# Designing a minibinder for ribonuclease VapC

VapC is a bacterial ribonuclease, the toxin of VapBC toxin–antitoxin systems. The site considered here spans helices and loops, with a hydrophobic patch bordered by acidic and basic side chains.

Target sequence: MSRYVVDASVAIKWFIPEVHSEAALRLCRSQIRLHVPAFVTLELGNVIVKKIRRGELTLAEGETIRGELKQLPLQQHADARLFPAAYQFAVDTQRSLYDCLYLALAAAIDGILVTADRKFYAAVAKGVYGRRVLWVEDLPPTA

Starting binder, a helical design of 65 residues: DLETFLAALRRAKGNQTKIRAFKVYLDFLKSGGSFSLEEALEQVLYDAAQNPGLDAADEAERRRR

In silico complex, binder last:
């Protein structure tokens, strides 16, 4: 059974119909265990704030999504445990430490990070960590 | 299951209704399928039809921005 890490780019699409939302929703299945660093809550909050600022969400919509974040069935992992690998991955990939927390978690659990962040995916996919990242639309169909 | 949820999501006319549908789907997954997903989602869609002002208010706000 594959172990999947999700980032905020994927999780936000569960709440907001956008490009790739149906692909992202295929991760919400009873047979799939989803993993996140604890940091994901702050990152999702920031995504919501940015979308409100840009007029993509109303205040009421943002408050509704914020209230549902803690109800997501995600297995959280402590950020402090992930920091040493995340730091090294950030140096190696020239991506932010925060993005590399997710990659570090994928490595730690021998899993795959599913992302909808094209810039992050493009930076990582062809390098030494490419086997740890999957573009959200490339998620295999279930039988 | 997922396809039942996606079908309901496509029928929902506003973001609040879509979020409520997703919450029902999450509850279904957490419960291990202890209730009829189809019936619960039809209730979400029915309730939205009886209270169209909820999504209309958000749409009006969005258009003003």
């Amino acid at each position: 059974m594959s172990r999947y890490v999700v980032d905020a780019s994927v999780a936000i699409k569960w709440f907001i119909p956008e490009v790739h939302s149906e692909a992202a929703l295929r991760l919400c299945r009873s047979q799939i265990r989803l993993h996140v660093p604890a940091f994901v809550t702050l990152e999702l909050g920031n995504v919501i704030v940015k979308k409100i600022r840009r007029g993509e969400l109303t205040l009421a919509e943002g408050e509704t999504i914020r209230g549902e974040l803690k109800q997501l069935p995600l297995q959280q992992h402590a950020d402090a445990r992930l920091f040493p690998a995340a730091y090294q991955f950030a140096v190696d990939t020239q991506r932010s430490l925060y993005d590399c927390l997710y990659l570090a978690l994928a490595a730690a659990i021998d899993g795959i990070l599913v992302t909808a962040d094209r810039k992050f995916y493009a930076a990582v996919a062809k390098g030494v960590y490419g086997r740890r990242v999957l573009w959200v639309e490339d998620l295999p169909p279930t039988a | 299951d997922l396809e039942t949820f996606l079908a309901a999501l496509r029928r929902a006319k506003g973001n609040q209704t879509k979020i409520r549908a997703f919450k029902v789907y999450l509850d279904f997954l957490k419960s291990g399928g202890s209730f009829s997903l189809e019936e619960a989602l039809e209730q979400v869609l029915y309730d939205a039809a009886q209270n169209p002002g909820l999504d209309a208010a958000d749409e009006a706000e969005r258009r003003r921005r």

All structures and outcomes here are computed predictions, and real binding may differ. Each candidate edits the working design, the best binder so far, and is compared with it.

## 1. R10N

Binder Arg10, in helix 1, forms a salt bridge with target Glu22. What happens if it becomes asparagine?

The edit is predicted to impair binding. No reliable pose emerges, but a short, neutral side chain cannot keep the salt bridge, which may explain the loss.

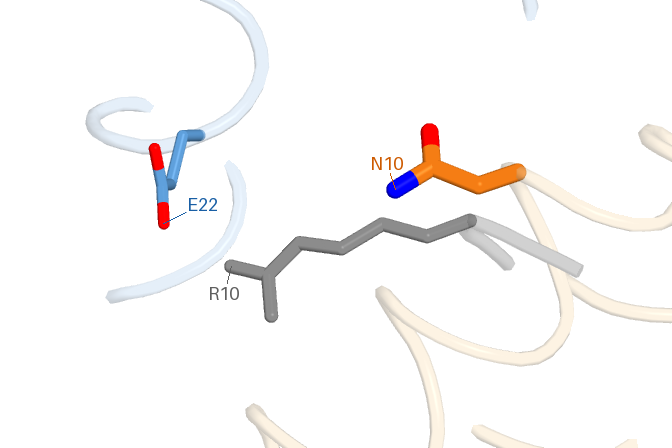
R10N beside target Glu22, with the old side chain gray, the new one orange and the target blue. In every panel, a dashed line is a polar contact in that particular model; the text follows the consensus of the predictions, so the two can differ.

## 2. Q16K+K23R

In binder helix 2, Gln16 hydrogen-bonds to target Thr64, and Lys23 lies against target Glu68. How do lysine and arginine fare in their places?

The calculation disfavors the pair. The binder's placement is uncertain, and this candidate alone cannot separate the two edits.

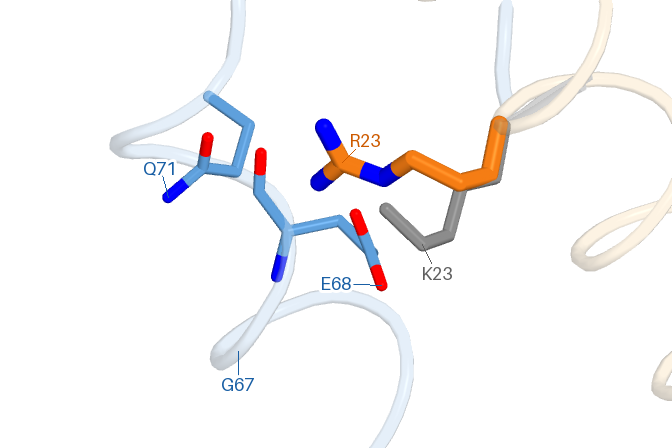
K23R, laid onto the working design's pose, near target Gly67, Glu68 and Gln71.

## 3. N15L

Binder Asn15, in helix 2, touches target Glu61 and hydrogen-bonds to it. What does a nonpolar leucine do here?

This candidate is expected to be a much stronger binder and becomes the working design. Leu15 still touches target Glu61 without the hydrogen bond, while binder Leu2 loses contact with target Leu25. Leucine may suit the nearby nonpolar target residues, though the contacts do not explain so large a gain.

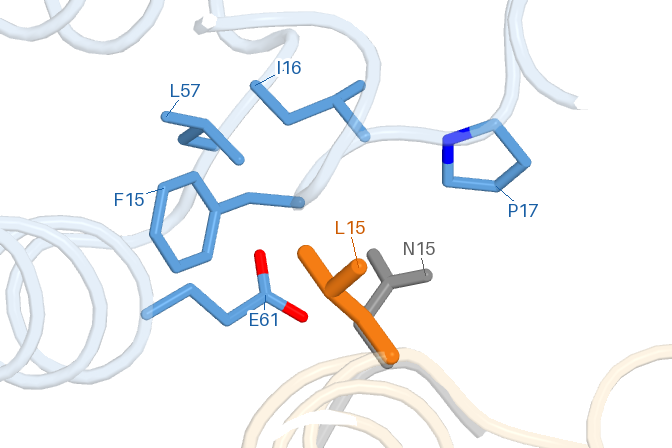
N15L among target Phe15, Ile16, Pro17, Leu57 and Glu61.

## 4. K23R

Binder Lys23 rests against target Glu68. What does arginine do on its own?

It is predicted to improve binding and is carried forward. Arg23 forms a salt bridge with target Glu68 and touches Gln71, probably helped by its broad guanidinium group. Binder Ile19 also gains contact with target Glu68, while binder Lys30 loses a hydrogen bond to the target's Gln71 backbone. This casts suspicion on Q16K in candidate 2, although the background has changed.

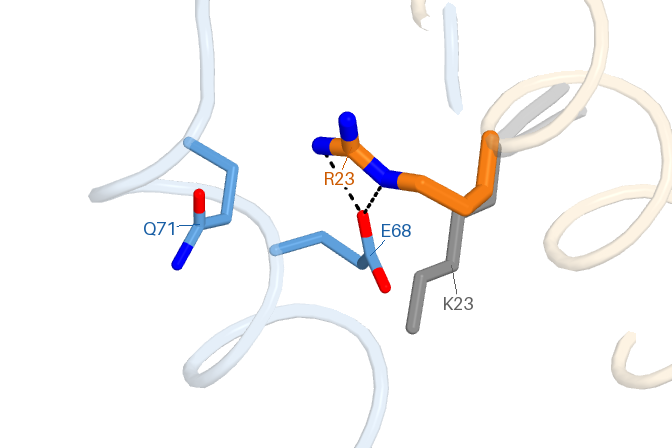
K23R beside target Glu68 and Gln71.

## 5. F22Y

Binder Phe22, in helix 2, nestles among target Trp14, Phe15, Leu25, Cys28 and Leu72. What follows from adding a hydroxyl to its ring?

Tyrosine is strongly disfavored by the calculation, which finds no dependable pose. This hydrophobic pocket plausibly offers the hydroxyl neither room nor a hydrogen-bond partner.

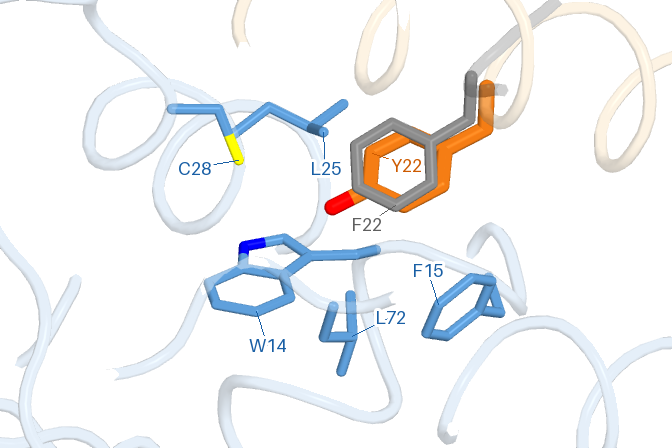
F22Y among target Trp14, Phe15, Leu25, Cys28 and Leu72.

## 6. Y25I+R62H

Binder Tyr25, in helix 2, lies against target Cys28 and hydrogen-bonds to its backbone. Binder Arg62, in helix 4, touches target Thr58. What if they become isoleucine and histidine?

A much weaker binder is expected. Its pose is unresolved, and either edit could be responsible: isoleucine lacks the hydroxyl, and histidine lacks arginine's reach and dependable charge.

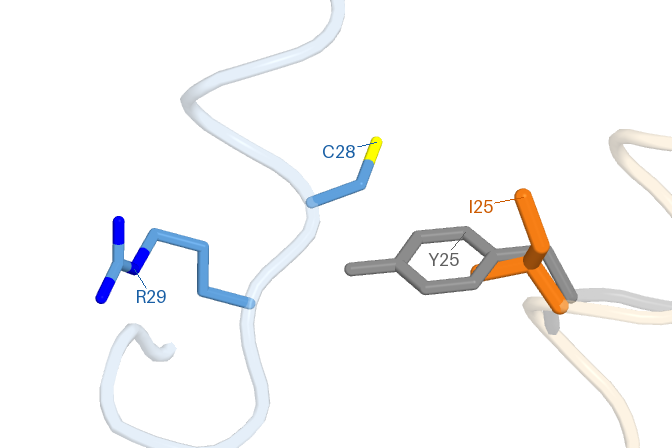
Y25I, laid onto the working design's pose, near target Cys28 and Arg29.

## 7. E3K

Binder Glu3, in helix 1, makes a salt bridge with target Arg26. How does reversing its charge play out?

The edit is predicted to impair binding severely. The new contacts cannot be assigned with confidence, but lysine presumably turns attraction into repulsion.

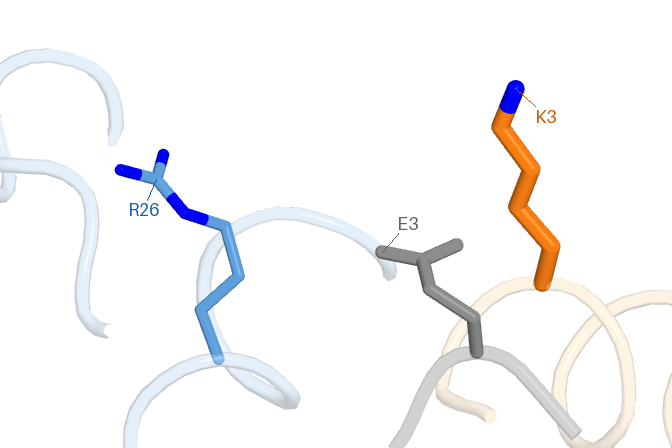
E3K beside target Arg26.

## 8. Y25L

Binder Tyr25 meets target Cys28 through both packing and a backbone hydrogen bond. What does leucine do as the only edit?

The calculation strongly disfavors it. The new leucine makes no lasting target contact, and other contacts shift, including loss of the salt bridge from binder Glu3 to target Arg26. Tyrosine's length and hydroxyl seem to help seat the binder against this loop.

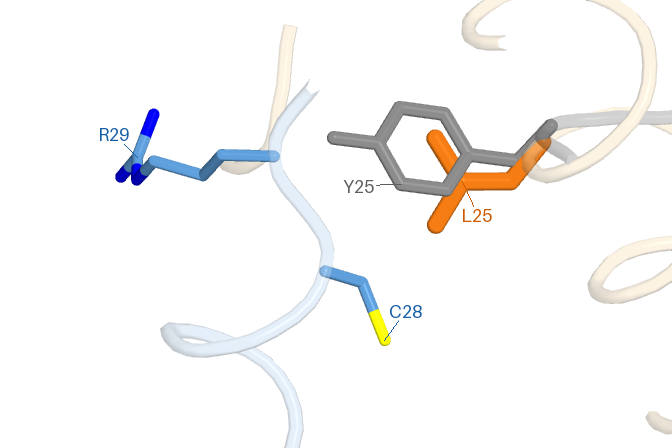
Y25L near target Cys28 and Arg29.

## 9. Q16F+R62H

Binder Gln16 touches and hydrogen-bonds to target Thr64, while binder Arg62 touches target Thr58. How do phenylalanine and histidine compare?

Together they are expected to make a far weaker binder. Phe16 lies against target Ala60, Glu61 and Thr64 with no hydrogen bond, and His62 has no consistent partner. The cost could come from either position.

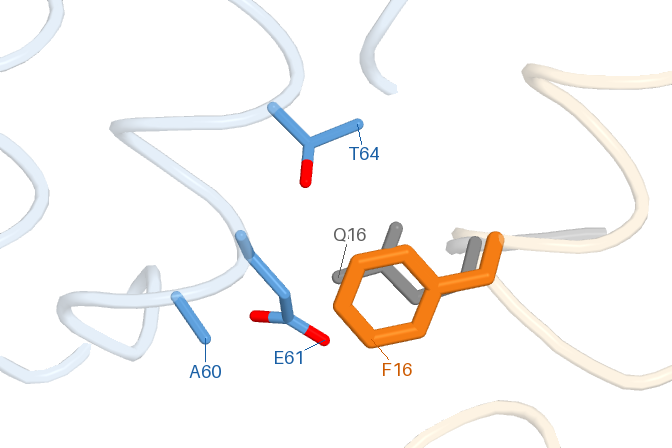
Q16F beside target Ala60, Glu61 and Thr64.

## 10. R23Y

Binder Arg23 pairs with target Glu68 and touches Gln71. What about an aromatic side chain here?

Tyrosine is predicted to impair binding greatly. There is no trustworthy pose, but losing the positive charge opposite target Glu68 is a likely cause.

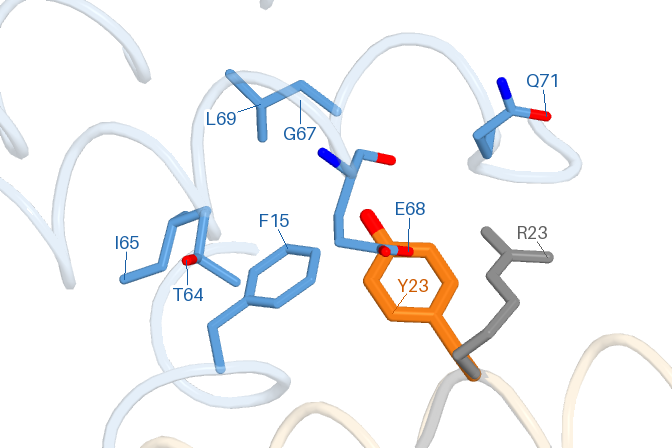
R23Y, laid onto the working design's pose, with target residues including Glu68 and Gln71.

## 11. L9H+Q16Y

Binder Leu9, in helix 1, only grazes target Leu25, and binder Gln16 touches and hydrogen-bonds to target Thr64. What do histidine and tyrosine bring?

The calculation favors the pair, and both edits join the working design. His9 rests against target Leu25. Tyr16 touches target Glu61 and Thr64 and hydrogen-bonds to the backbone of that glutamate, while binder Leu6 gains contact with target Arg26. Tyrosine may help by combining a ring with a hydrogen bond, but neither edit is tested alone.

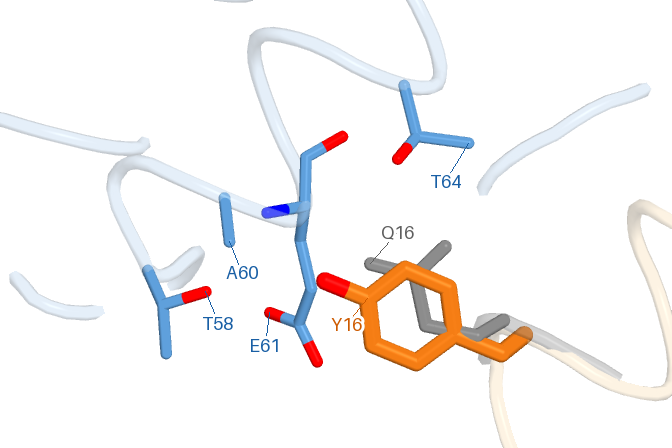
Q16Y near target Thr58, Ala60, Glu61 and Thr64.

## 12. L2F+F22W

Binder Leu2, in helix 1, touches target Arg26 and Arg29, and binder Phe22 occupies the hydrophobic pocket. What happens when both grow?

This candidate is expected to bind much more weakly, and its placement is unclear. Tryptophan may overfill the pocket, consistent with F22Y, though L2F could contribute.

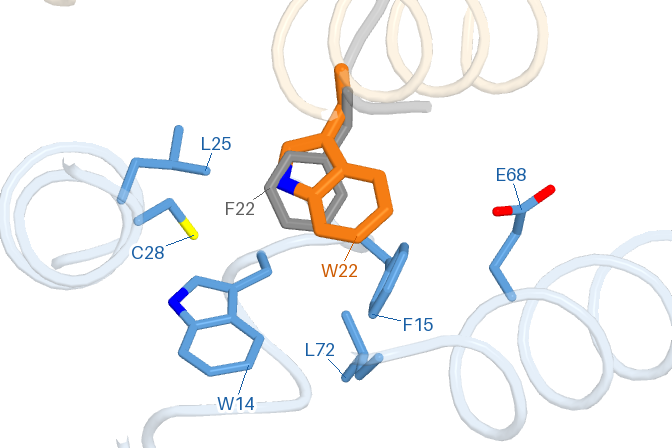
F22W among target Trp14, Phe15, Leu25, Cys28, Glu68 and Leu72.

## 13. R23Y+L29Y

Binder Arg23 bridges to target Glu68, and binder Leu29, further along helix 2, touches target Arg29. How do two tyrosines fare?

They are heavily disfavored by the calculation, with no convincing pose. R23Y alone was already very costly in an earlier background, so little can be inferred about L29Y.

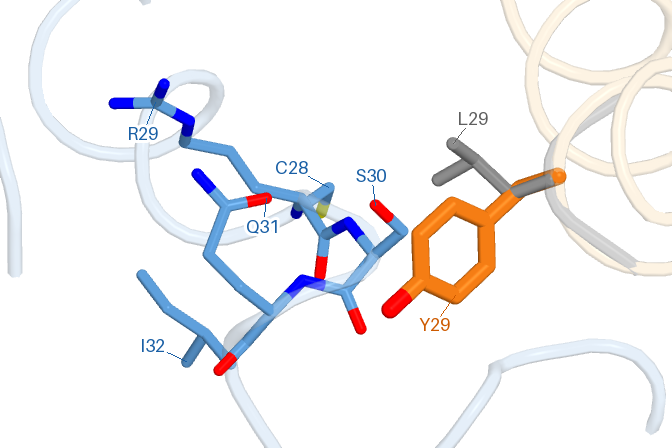
L29Y, laid onto the working design's pose, near target Cys28 through Ile32.

## 14. E61D

The binder's own Glu61, in helix 4, touches target Thr58. Does shortening it by one carbon matter?

Predicted binding is essentially unchanged, and the working design keeps glutamate. Asp61 only brushes target Thr58, suggesting that this contact contributes little.

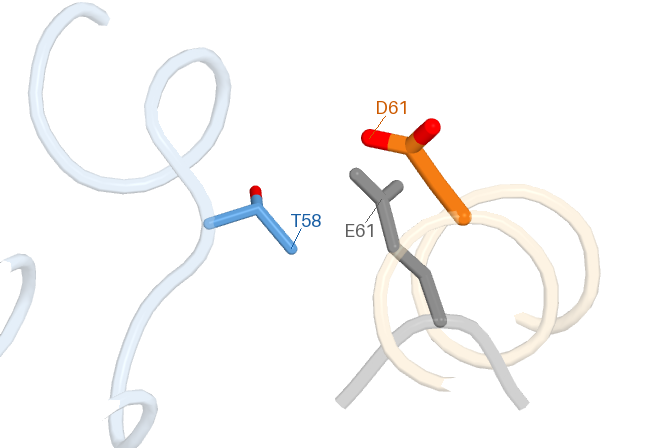
Binder edit E61D beside target Thr58.

## 15. L26F

Binder Leu26, in helix 2, sits against Pro73 in a target loop. What does a ring do in its place?

The edit is predicted to impair binding sharply. Phe26 touches both target Leu72 and Pro73, so the contacts alone do not explain the loss. The rigid ring may fit this edge of the pocket poorly.

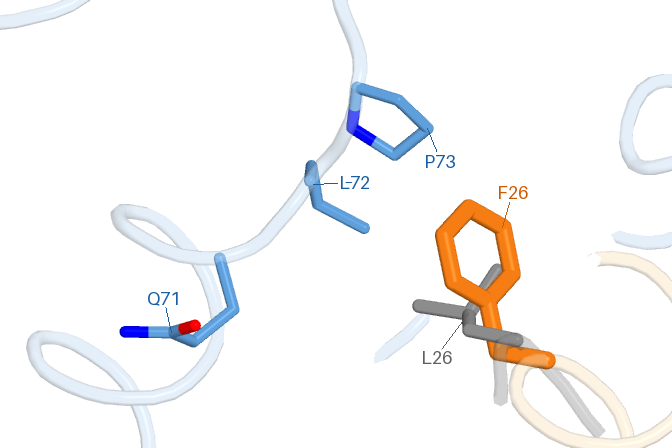
L26F near target Gln71, Leu72 and Pro73.

## 16. Y16R+I19R

Binder Tyr16 touches target Glu61 and Thr64, with a backbone hydrogen bond to the former. One helical turn on, binder Ile19 touches target Thr64 and Glu68. How does this acidic stretch receive two arginines?

A weaker binder is expected. Arg16 finds no stable contact, Arg19 touches target Ile65, and binder Arg62 gains contact with target Thr58. Neither new arginine forms a salt bridge, so the added charge apparently fails to repay the lost contacts.

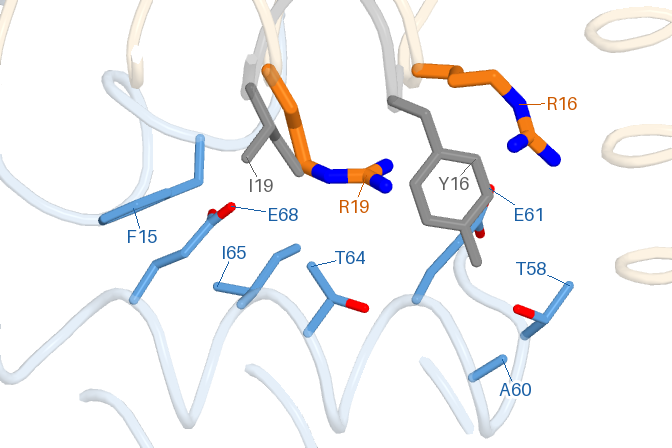
Y16R+I19R with target residues including Glu61, Thr64, Ile65 and Glu68.

## What the predictions favor

The best design is candidate 11, which carries L9H+N15L+Q16Y+K23R. It has a confidently modelled interface and is expected to be a much stronger binder than the start.

Final sequence: DLETFLAAHRRAKGLYTKIRAFRVYLDFLKSGGSFSLEEALEQVLYDAAQNPGLDAADEAERRRR

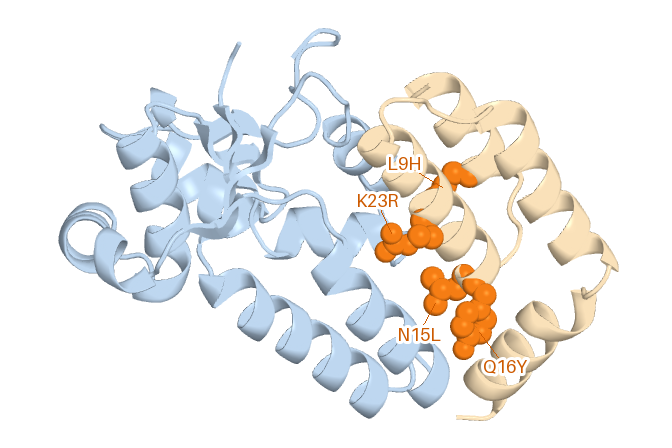
The final complex, with the target pale blue, the binder pale orange and the side chains that differ from the start as orange spheres.

Binder helix 2 carries most of the interface. The predictions favor Phe22 in the hydrophobic pocket, Tyr25 reaching the backbone of target Cys28, and Leu26 against target Pro73. They prefer a nonpolar leucine at binder position 15, the largest single gain, and arginine at position 23, opposite target Glu68. Binder His9 and Tyr16 are favored as a pair.

On helix 1, the calculations favor complementary charges: binder Glu3 facing target Arg26, and binder Arg10 facing target Glu22. On helix 4, binder position 61 accepts either acidic residue, while the role of Arg62 is never isolated.

The predictions argue against breaking the salt bridges at binder positions 3, 10 and 23, enlarging positions 22 or 26, making position 25 aliphatic, or placing arginines at both 16 and 19. At this site, extra bulk or charge appears useful only where the side chain fits and reaches a suitable partner.